A phenylalanine on a β-strand, with an arginine beside it and a leucine- and proline-bearing loop nearby, marked the site studied on the cyanophage baseplate Pam3 plug gp18 domain-containing protein from Mannheimia. The binder was a nanobody (VHH). All structures and binding outcomes described here were computed, not measured.

The target sequence was: MDLYHIPLKAVANQRVHCQIEGQELEITLHTRLDNRLYISLKCNKQPIVYNRICQNLTPLIDVDYLPIKGVLFFRDSQGNQDPDYKELGKRYRLYWGG

The starting nanobody sequence was: EVQLVESGGGVVQPGGSLRLSCAASGSIDNPDIMAWYRQAPGKQRELVALIFFNGFTRSADSVKGRFTISRVNAKDTVYLQMNSLRPEDTALYYCYMRNLPDDPSDKYWGQGTLVTVSS

Structure prediction before any mutation:
């Protein structure tokens, strides 16, 4: 299994487009009033994840109907904390493992 | 160099159970990901199950409800409990461990242990 790092900016809200396993993935990240990071995902313009809280080393896509075999997850490079926007792309990185 | 050593493979009748284990011969210092893969004759190697260091797991649809992955972080050891075995589970089972971030030297594969399910 090889890991692919999905580049992110250290901002409270962003939308990133990428190609994963031949599928168009739209990643929307937003920080809510609880200062927690949330993710919504579209695959080929269809919503597959809506406002899921981002947790360290926790798969973000768990639905079985997708043609996606890999895992999408965050990893804290300095410890065991859930990601927040201030260190996205540095301490908190989004990975695809497939 | 660290080596992964699988054990627990063998011949079993359909409906039977096996427990695979895999331990590192040295220290990997709590691998972020441990997993089991399998490869049947004439087929591509496929992910069977994976487990993160925090205990979160993911399994292939073909084994859900029958196979359980687990790990013991203090021993750098991963297990696969295989219940209700079927002939189509016959394969060479490979252990996999890795750390993050993406250091190529942090990926480890075992040599495999054979599981044969036949009546």
């Amino acid at each position: 299994m090889d890991l692919y790092h999905i580049p992110l900016k250290a901002v409270a809200n962003q939308r990133v487009h990428c190609q994963i396993e031949g599928q168009e993935l739209e990643i929307t990240l937003h920080t809510r009033l609880d200062n927690r990071l949330y993710i919504s995902l579209k695959c080929n313009k269809q919503p597959i994840v809506y406002n899921r809280i981002c947790q360290n080393l926790t798969p973000l896509i768990d639905v079985d109907y997708l043609p996606i075999k890999g895992v999408l997850f965050f990893r804290d490079s300095q410890g065991n904390q859930d990601p927040d926007y201030k260190e996205l792309g540095k301490r908190y990185r989004l990975y695809w493992g497939g | 160099e660290v080596q992964l050593v699988e054990s627990g493979g063998g011949v079993v009748q359909p409906g039977g159970s096996l427990r695979l284990s895999c331990a590192a011969s040295g220290s990997i210092d709590n691998p972020d990901i441990m997993a089991w893969y399998r490869q049947a004759p004439g087929k591509q190697r496929e992910l069977v199950a994976l487990i993160f260091f925090n205990g979160f797991t993911r399994s292939a649809d073909s084994v859900k409800g029958r196979f359980t992955i687990s790990r013991v972080n203090a021993k750098d050891t991963v297990y696969l409990q295989m219940n209700s075995l079927r002939p189509e589970d016959t394969a060479l089972y490979y252990c996999y461990m890795r750390n993050l971030p993406d250091d190529p030297s942090d990926k480890y594969w075992g040599q495999g242990t054979l599981v044969t399910v036949s009546s």

Residues were numbered sequentially along each chain, without an antibody scheme. In the starting model, CDR2 lay along target residues Asn56 to Pro59, CDR3 covered the target's N-terminus, and both reached target Phe73, while CDR1 met target Arg75. Each nanobody mutant was compared with the parent sequence, meaning the best design up to that point.

The CDR3 substitution L100K was expected to make little difference and was not kept. Leu100 had rested against target Leu3, Phe73, Arg75 and Tyr95, whereas the lysine found no lasting partner. Binder Pro101 took up contact with Arg75 and Tyr95, and binder Asp32 with target Leu57, which may have offset the loss.

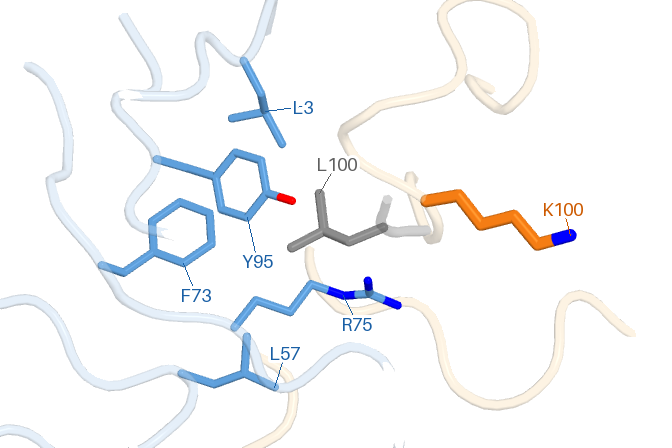
L100K is shown with the old side chain in gray, the new one in orange, and target Leu3, Leu57, Phe73, Arg75 and Tyr95 in blue. Only one of the repeated predictions is pictured each time, with dashes for its possible hydrogen bonds; the text goes by what most predictions agree on, which may be fewer bonds.

F52W, in CDR2, was expected to hurt and was discarded. Phe52 had sat among target Leu57, Pro59 and Phe73, but with tryptophan the nanobody could not be placed reliably. The larger indole may have fitted this hydrophobic patch poorly.

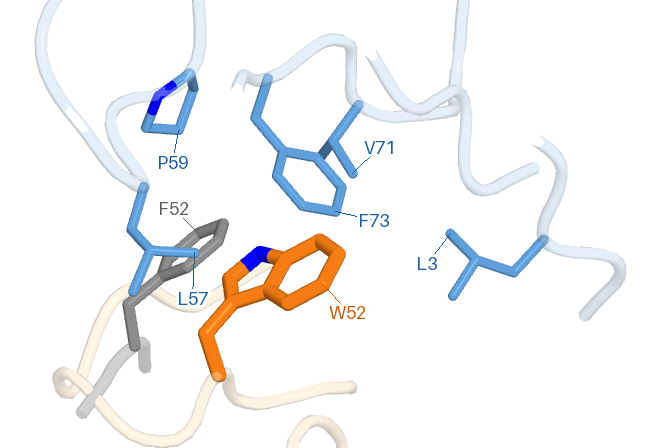
F52W is shown with target Leu57, Pro59, Val71 and Phe73.

The D102Q mutant was expected to bind much like the parent sequence, which was retained. Asp102 in CDR3 had only grazed target Leu3, and glutamine made no persistent contact. Binder Arg98 lost its hydrogen bond to the target Met1 backbone and binder Leu100 left target Tyr95, without evident cost.

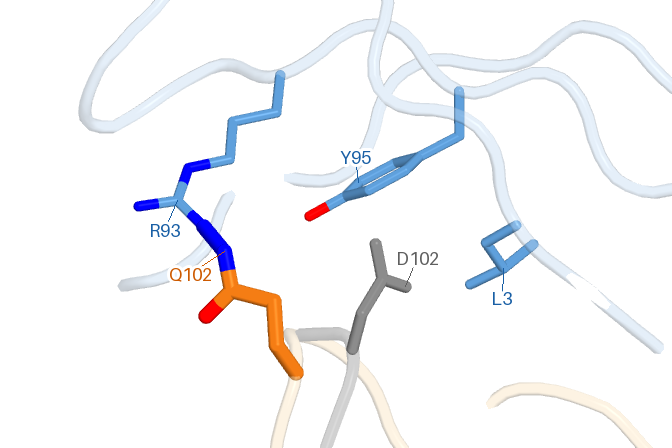
D102Q is shown with target Leu3, Arg93 and Tyr95.

No appreciable change was expected from K107L, and it was set aside. Lys107 in CDR3 had formed a salt bridge with target Asp2, while leucine held no stable contact. That charge pair therefore seemed to contribute little.

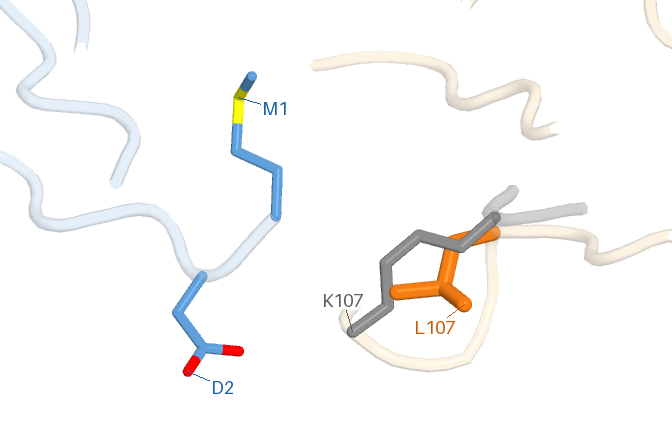
K107L is shown beside target Met1 and Asp2.

Together, F52V and F53L were expected to hurt badly, and neither was kept. Phe52 had contacted target Leu57, Pro59 and Phe73, and Phe53 target Leu57 and Asn80. The mutant gave no dependable binding arrangement. Smaller aliphatic side chains may have left this surface poorly covered, although the two effects could not be separated.

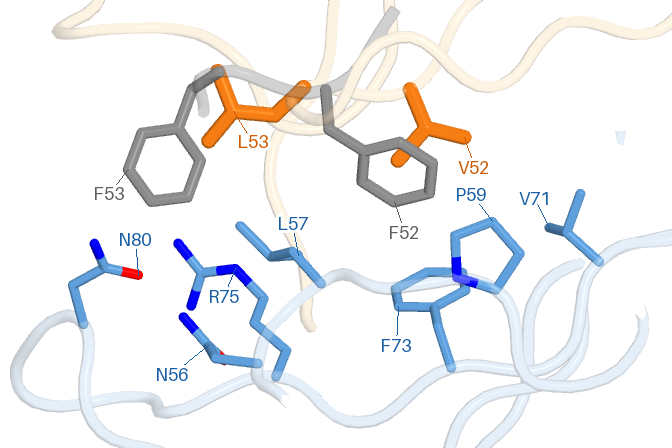
F52V and F53L are shown with target Leu57, Pro59, Phe73 and Asn80.

R98Y, in CDR3, was expected to hurt, so the parent sequence stood. Arg98 had hydrogen-bonded to the backbone of target Met1 and leaned on target Leu3. The mutant complex was too uncertain for contacts to be assigned, but a rigid, bulky ring may have been hard to accommodate there.

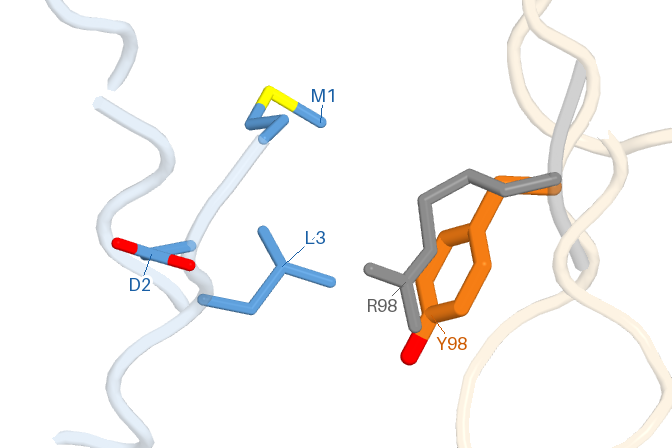
R98Y is shown with target Met1, Asp2 and Leu3.

The combination of F53K and R98L was expected to help, and this mutant became the parent sequence. Lys53 still lay against target Leu57 but lost target Asn80 and approached the like-charged target Arg75. Leu98 kept the contact with target Leu3 while giving up the hydrogen bond to target Met1, and the backbone of binder Leu100 gained one to Arg75. That bond and the pairing of leucines may have outweighed the repulsion, but neither substitution could be credited alone.

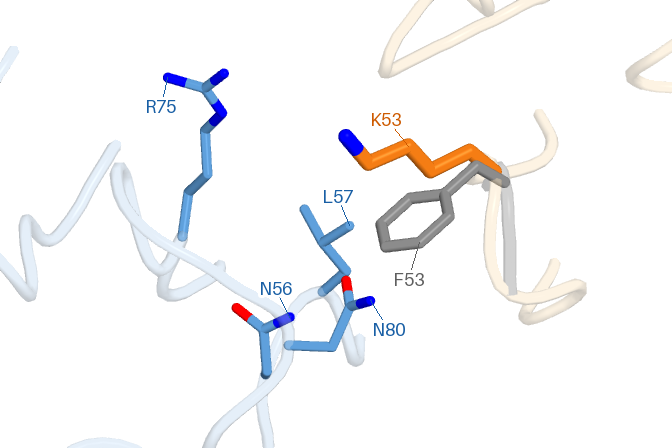
F53K is shown with target Asn56, Leu57, Arg75 and Asn80.

In CDR1, D32W was expected to be neutral and was not adopted. The salt bridge from Asp32 to target Arg75 gave way to tryptophan packing against target Leu57 and Phe73, with a hydrogen bond to the Leu57 backbone. The nanobody shifted, bringing its Phe56 onto target Pro59, Ile61 and Asp62, while its Ile33 left Phe73 and its Phe52 left both Leu57 and Phe73. Gains and losses apparently cancelled.

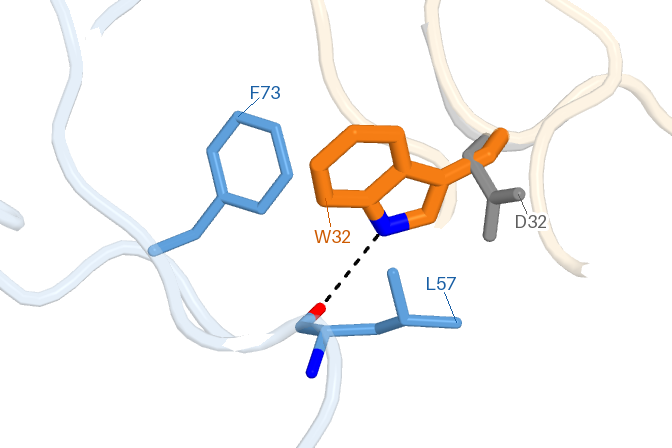
D32W is shown with target Leu57 and Phe73, with the old binder laid onto the new pose.

Y96L was expected neither to help nor to hurt, and tyrosine was retained. Tyr96 in CDR3 had both packed against target Met1 and hydrogen-bonded to its backbone. Leucine preserved only the packing, but binder Lys107 supplied a bond to that backbone and binder Phe56 met target Pro59, perhaps in compensation.

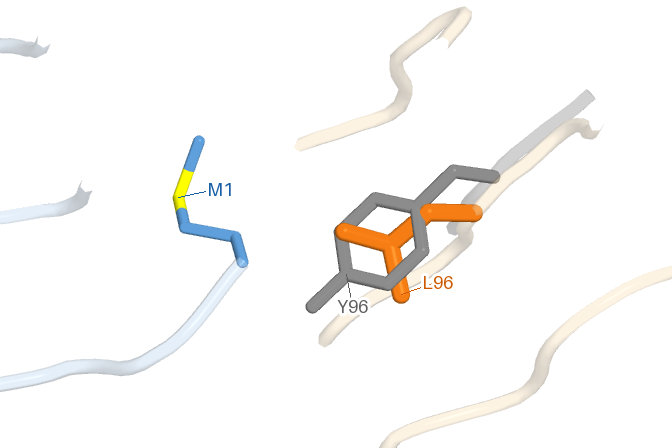
Y96L is shown beside target Met1.

F52W, now made alongside the inherited Lys53 and Leu98, was expected to hurt and was rejected. Tryptophan touched the same target residues as phenylalanine (Leu57, Pro59, Val71 and Phe73), and binder Phe56 gained contact with Pro59. These contacts did not explain the decline, although its recurrence in a second background suggested that the patch suited the smaller ring.

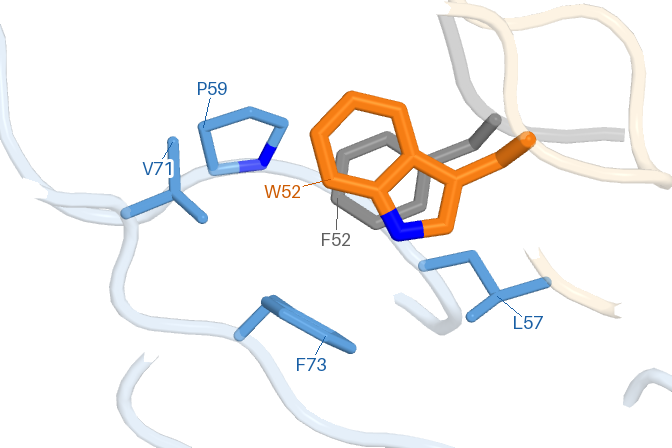
F52W is shown among target Leu57, Pro59, Val71 and Phe73.

For Y96E, expected binding was essentially unchanged, and the parent sequence stayed in place. Glutamate kept the hydrogen bond to the target Met1 backbone but not tyrosine's packing, and binder Lys107 also bonded to that backbone. Binder Arg58 lost its bond to target Gly70, and binder Leu98 its contact with target Leu3. Position 96 thus appeared to tolerate quite different chemistries.

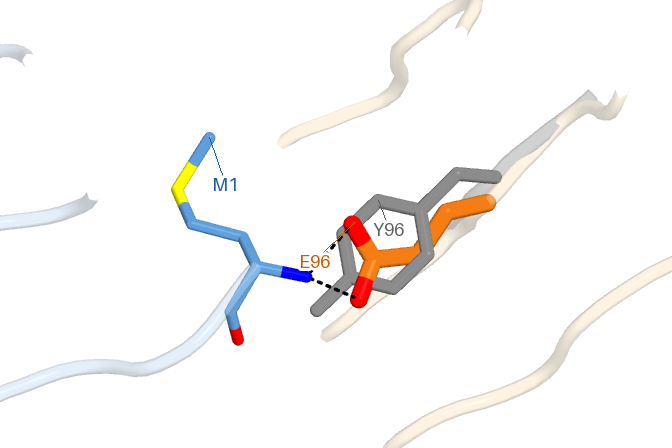
Y96E is shown with target Met1.

K107Q was expected to help and was carried into the parent sequence. The salt bridge to target Asp2 disappeared, and glutamine only brushed target Met1, while binder Arg58 gained a hydrogen bond to the backbone of target Ile68. The local contacts offered no clear explanation. Because leucine had been neutral here in an earlier background, removal of the charge alone was unlikely to be the whole reason.

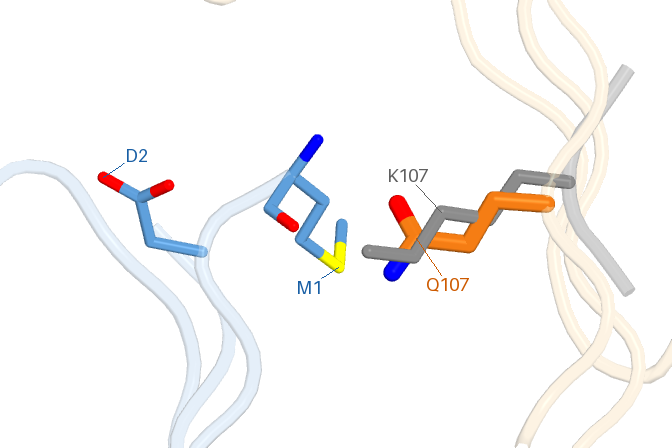
K107Q is shown with target Met1 and Asp2.

Little effect was expected from D32E, which was not retained. Asp32 had packed against target Arg75 and formed a salt bridge with it, whereas the longer glutamate lay on target Leu57 and the nanobody moved. Binder Phe56 reached target Asp62, and binder Arg58 and Ser59 engaged target Asp64. In exchange, binder Phe52 and Lys53 left Leu57, and binder Asn54 lost its bond to the target Asn56 backbone. Conserving the charge had not conserved the contacts.

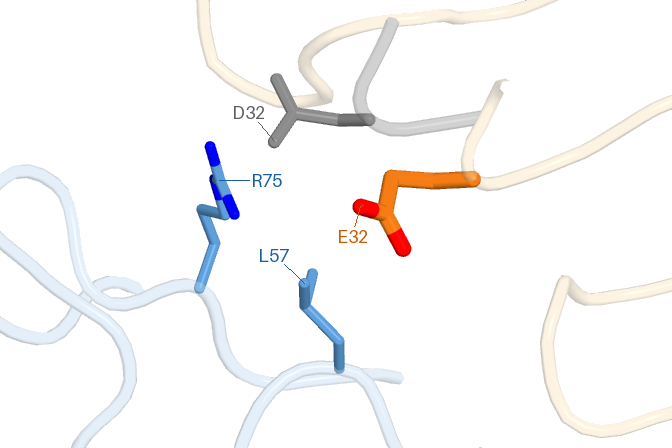
D32E is shown with target Leu57 and Arg75.

The mutant carrying F52L and Y96F was expected to hurt binding and was dropped. Where Phe52 had spanned target Leu57, Pro59, Val71 and Phe73, leucine reached only Pro59. Phe96 lay against target Met1 just as tyrosine had. Binder Asn54 lost its bond to target Asn56 and binder Arg58 left target Val71, although binder Asp61 also escaped the like charge of target Asp64. Reduced packing at position 52 was the likelier cause, but it was not tested alone.

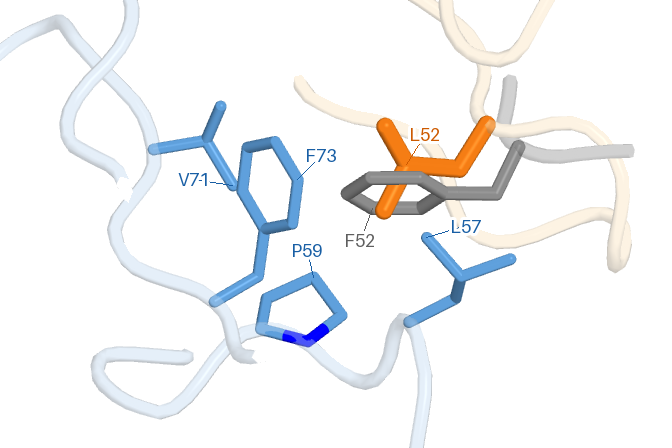
F52L is shown with target Leu57, Pro59, Val71 and Phe73.

F56N, in CDR2, was expected to help greatly and gave the new parent sequence. Phe56 had rested on target Thr58 and Pro59, whereas the asparagine hydrogen-bonded to Thr58 and to the backbone of target Leu57. A small amide can both donate and accept hydrogen bonds, so it probably satisfied polar groups on this loop that a phenyl ring could only cover.

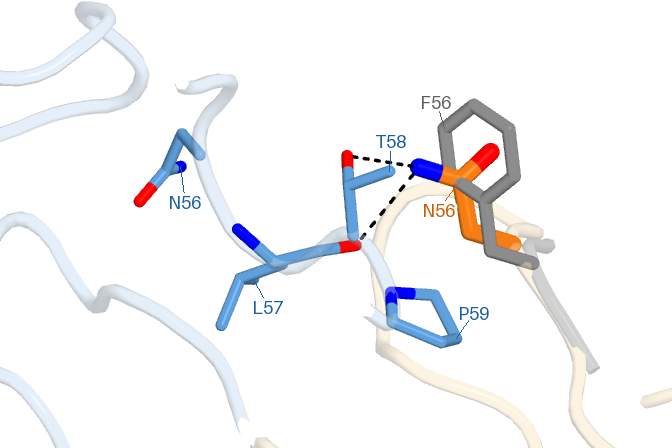
Binder substitution F56N is shown with target Asn56, Leu57, Thr58 and Pro59.

D29T and R58K together were expected to leave binding about the same and were not carried forward. Position 29 in CDR1 had no consistent target contact with either side chain. Lys58, like arginine, lay against target Pro59 and Val71, but it packed against target Gly70 and moved its hydrogen bond from that residue's backbone to that of target Ile61. The backbone of binder Asp102 also bonded to target Arg93. One long, basic side chain seemed able to replace the other.

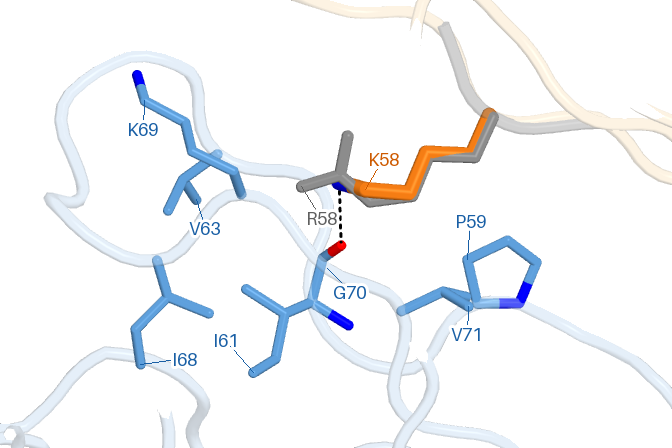
R58K is shown with target Pro59, Ile61, Gly70 and Val71.

D102L was expected to have no real effect, and aspartate was kept. Asp102 had lacked a stable partner, and Leu102 bonded to target Arg93 only through its backbone. The preceding mutant had made this bond with aspartate, so it did not appear to require leucine.

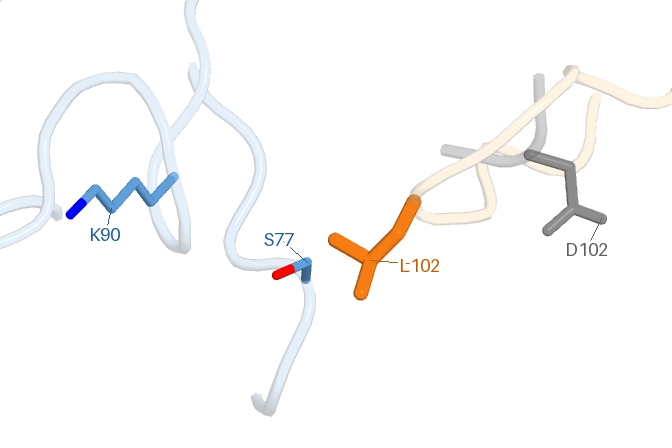
D102L is shown with target Ser77 and Lys90, with the old binder laid onto the new pose.

The best design overall carried F53K, F56N, R98L and K107Q. It was predicted to bind far better than the starting nanobody, and its interface was modelled with confidence.

Its sequence was: EVQLVESGGGVVQPGGSLRLSCAASGSIDNPDIMAWYRQAPGKQRELVALIFKNGNTRSADSVKGRFTISRVNAKDTVYLQMNSLRPEDTALYYCYMLNLPDDPSDQYWGQGTLVTVSS

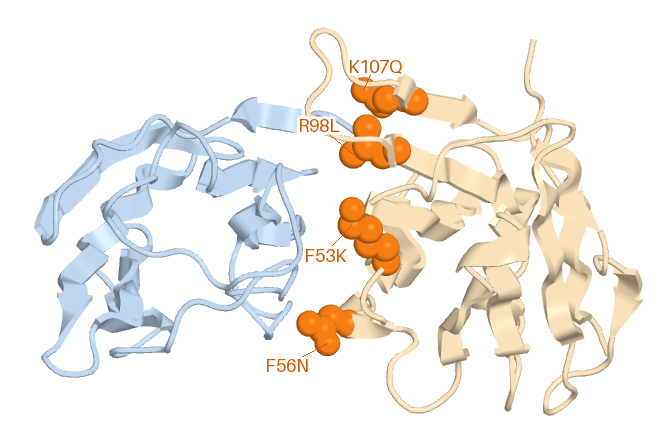
The whole final complex is shown with the target in pale blue, the binder in pale orange, and side chains that differ from the start as orange spheres.

The predictions favored a binder with a closely fitted hydrophobic center and hydrogen bonds around it. At binder position 52 they favored phenylalanine, which spanned target Leu57, Thr58, Pro59, Val71 and Phe73, supported by binder Ile33 and Leu50. Along the target loop they favored small amides: binder Asn54 bonded to the backbone of target Asn56 and Leu57, and asparagine at binder position 56 gave the largest predicted gain. A long, basic residue at position 58 reached target Pro59 and Val71 and the nearby backbone.

Binder Lys53 and Leu98 were favored as a pair, and glutamine was preferred to lysine at position 107. Binder Asp32, Tyr96 and Leu100 all contacted the target but tolerated the replacements tried, and position 102 showed no preference. Neither the salt bridge to target Asp2 nor that to target Arg75 appeared essential. The predictions argued against tryptophan at binder position 52, tyrosine at 98 and, on the evidence of double mutants only, smaller aliphatic residues in place of Phe52.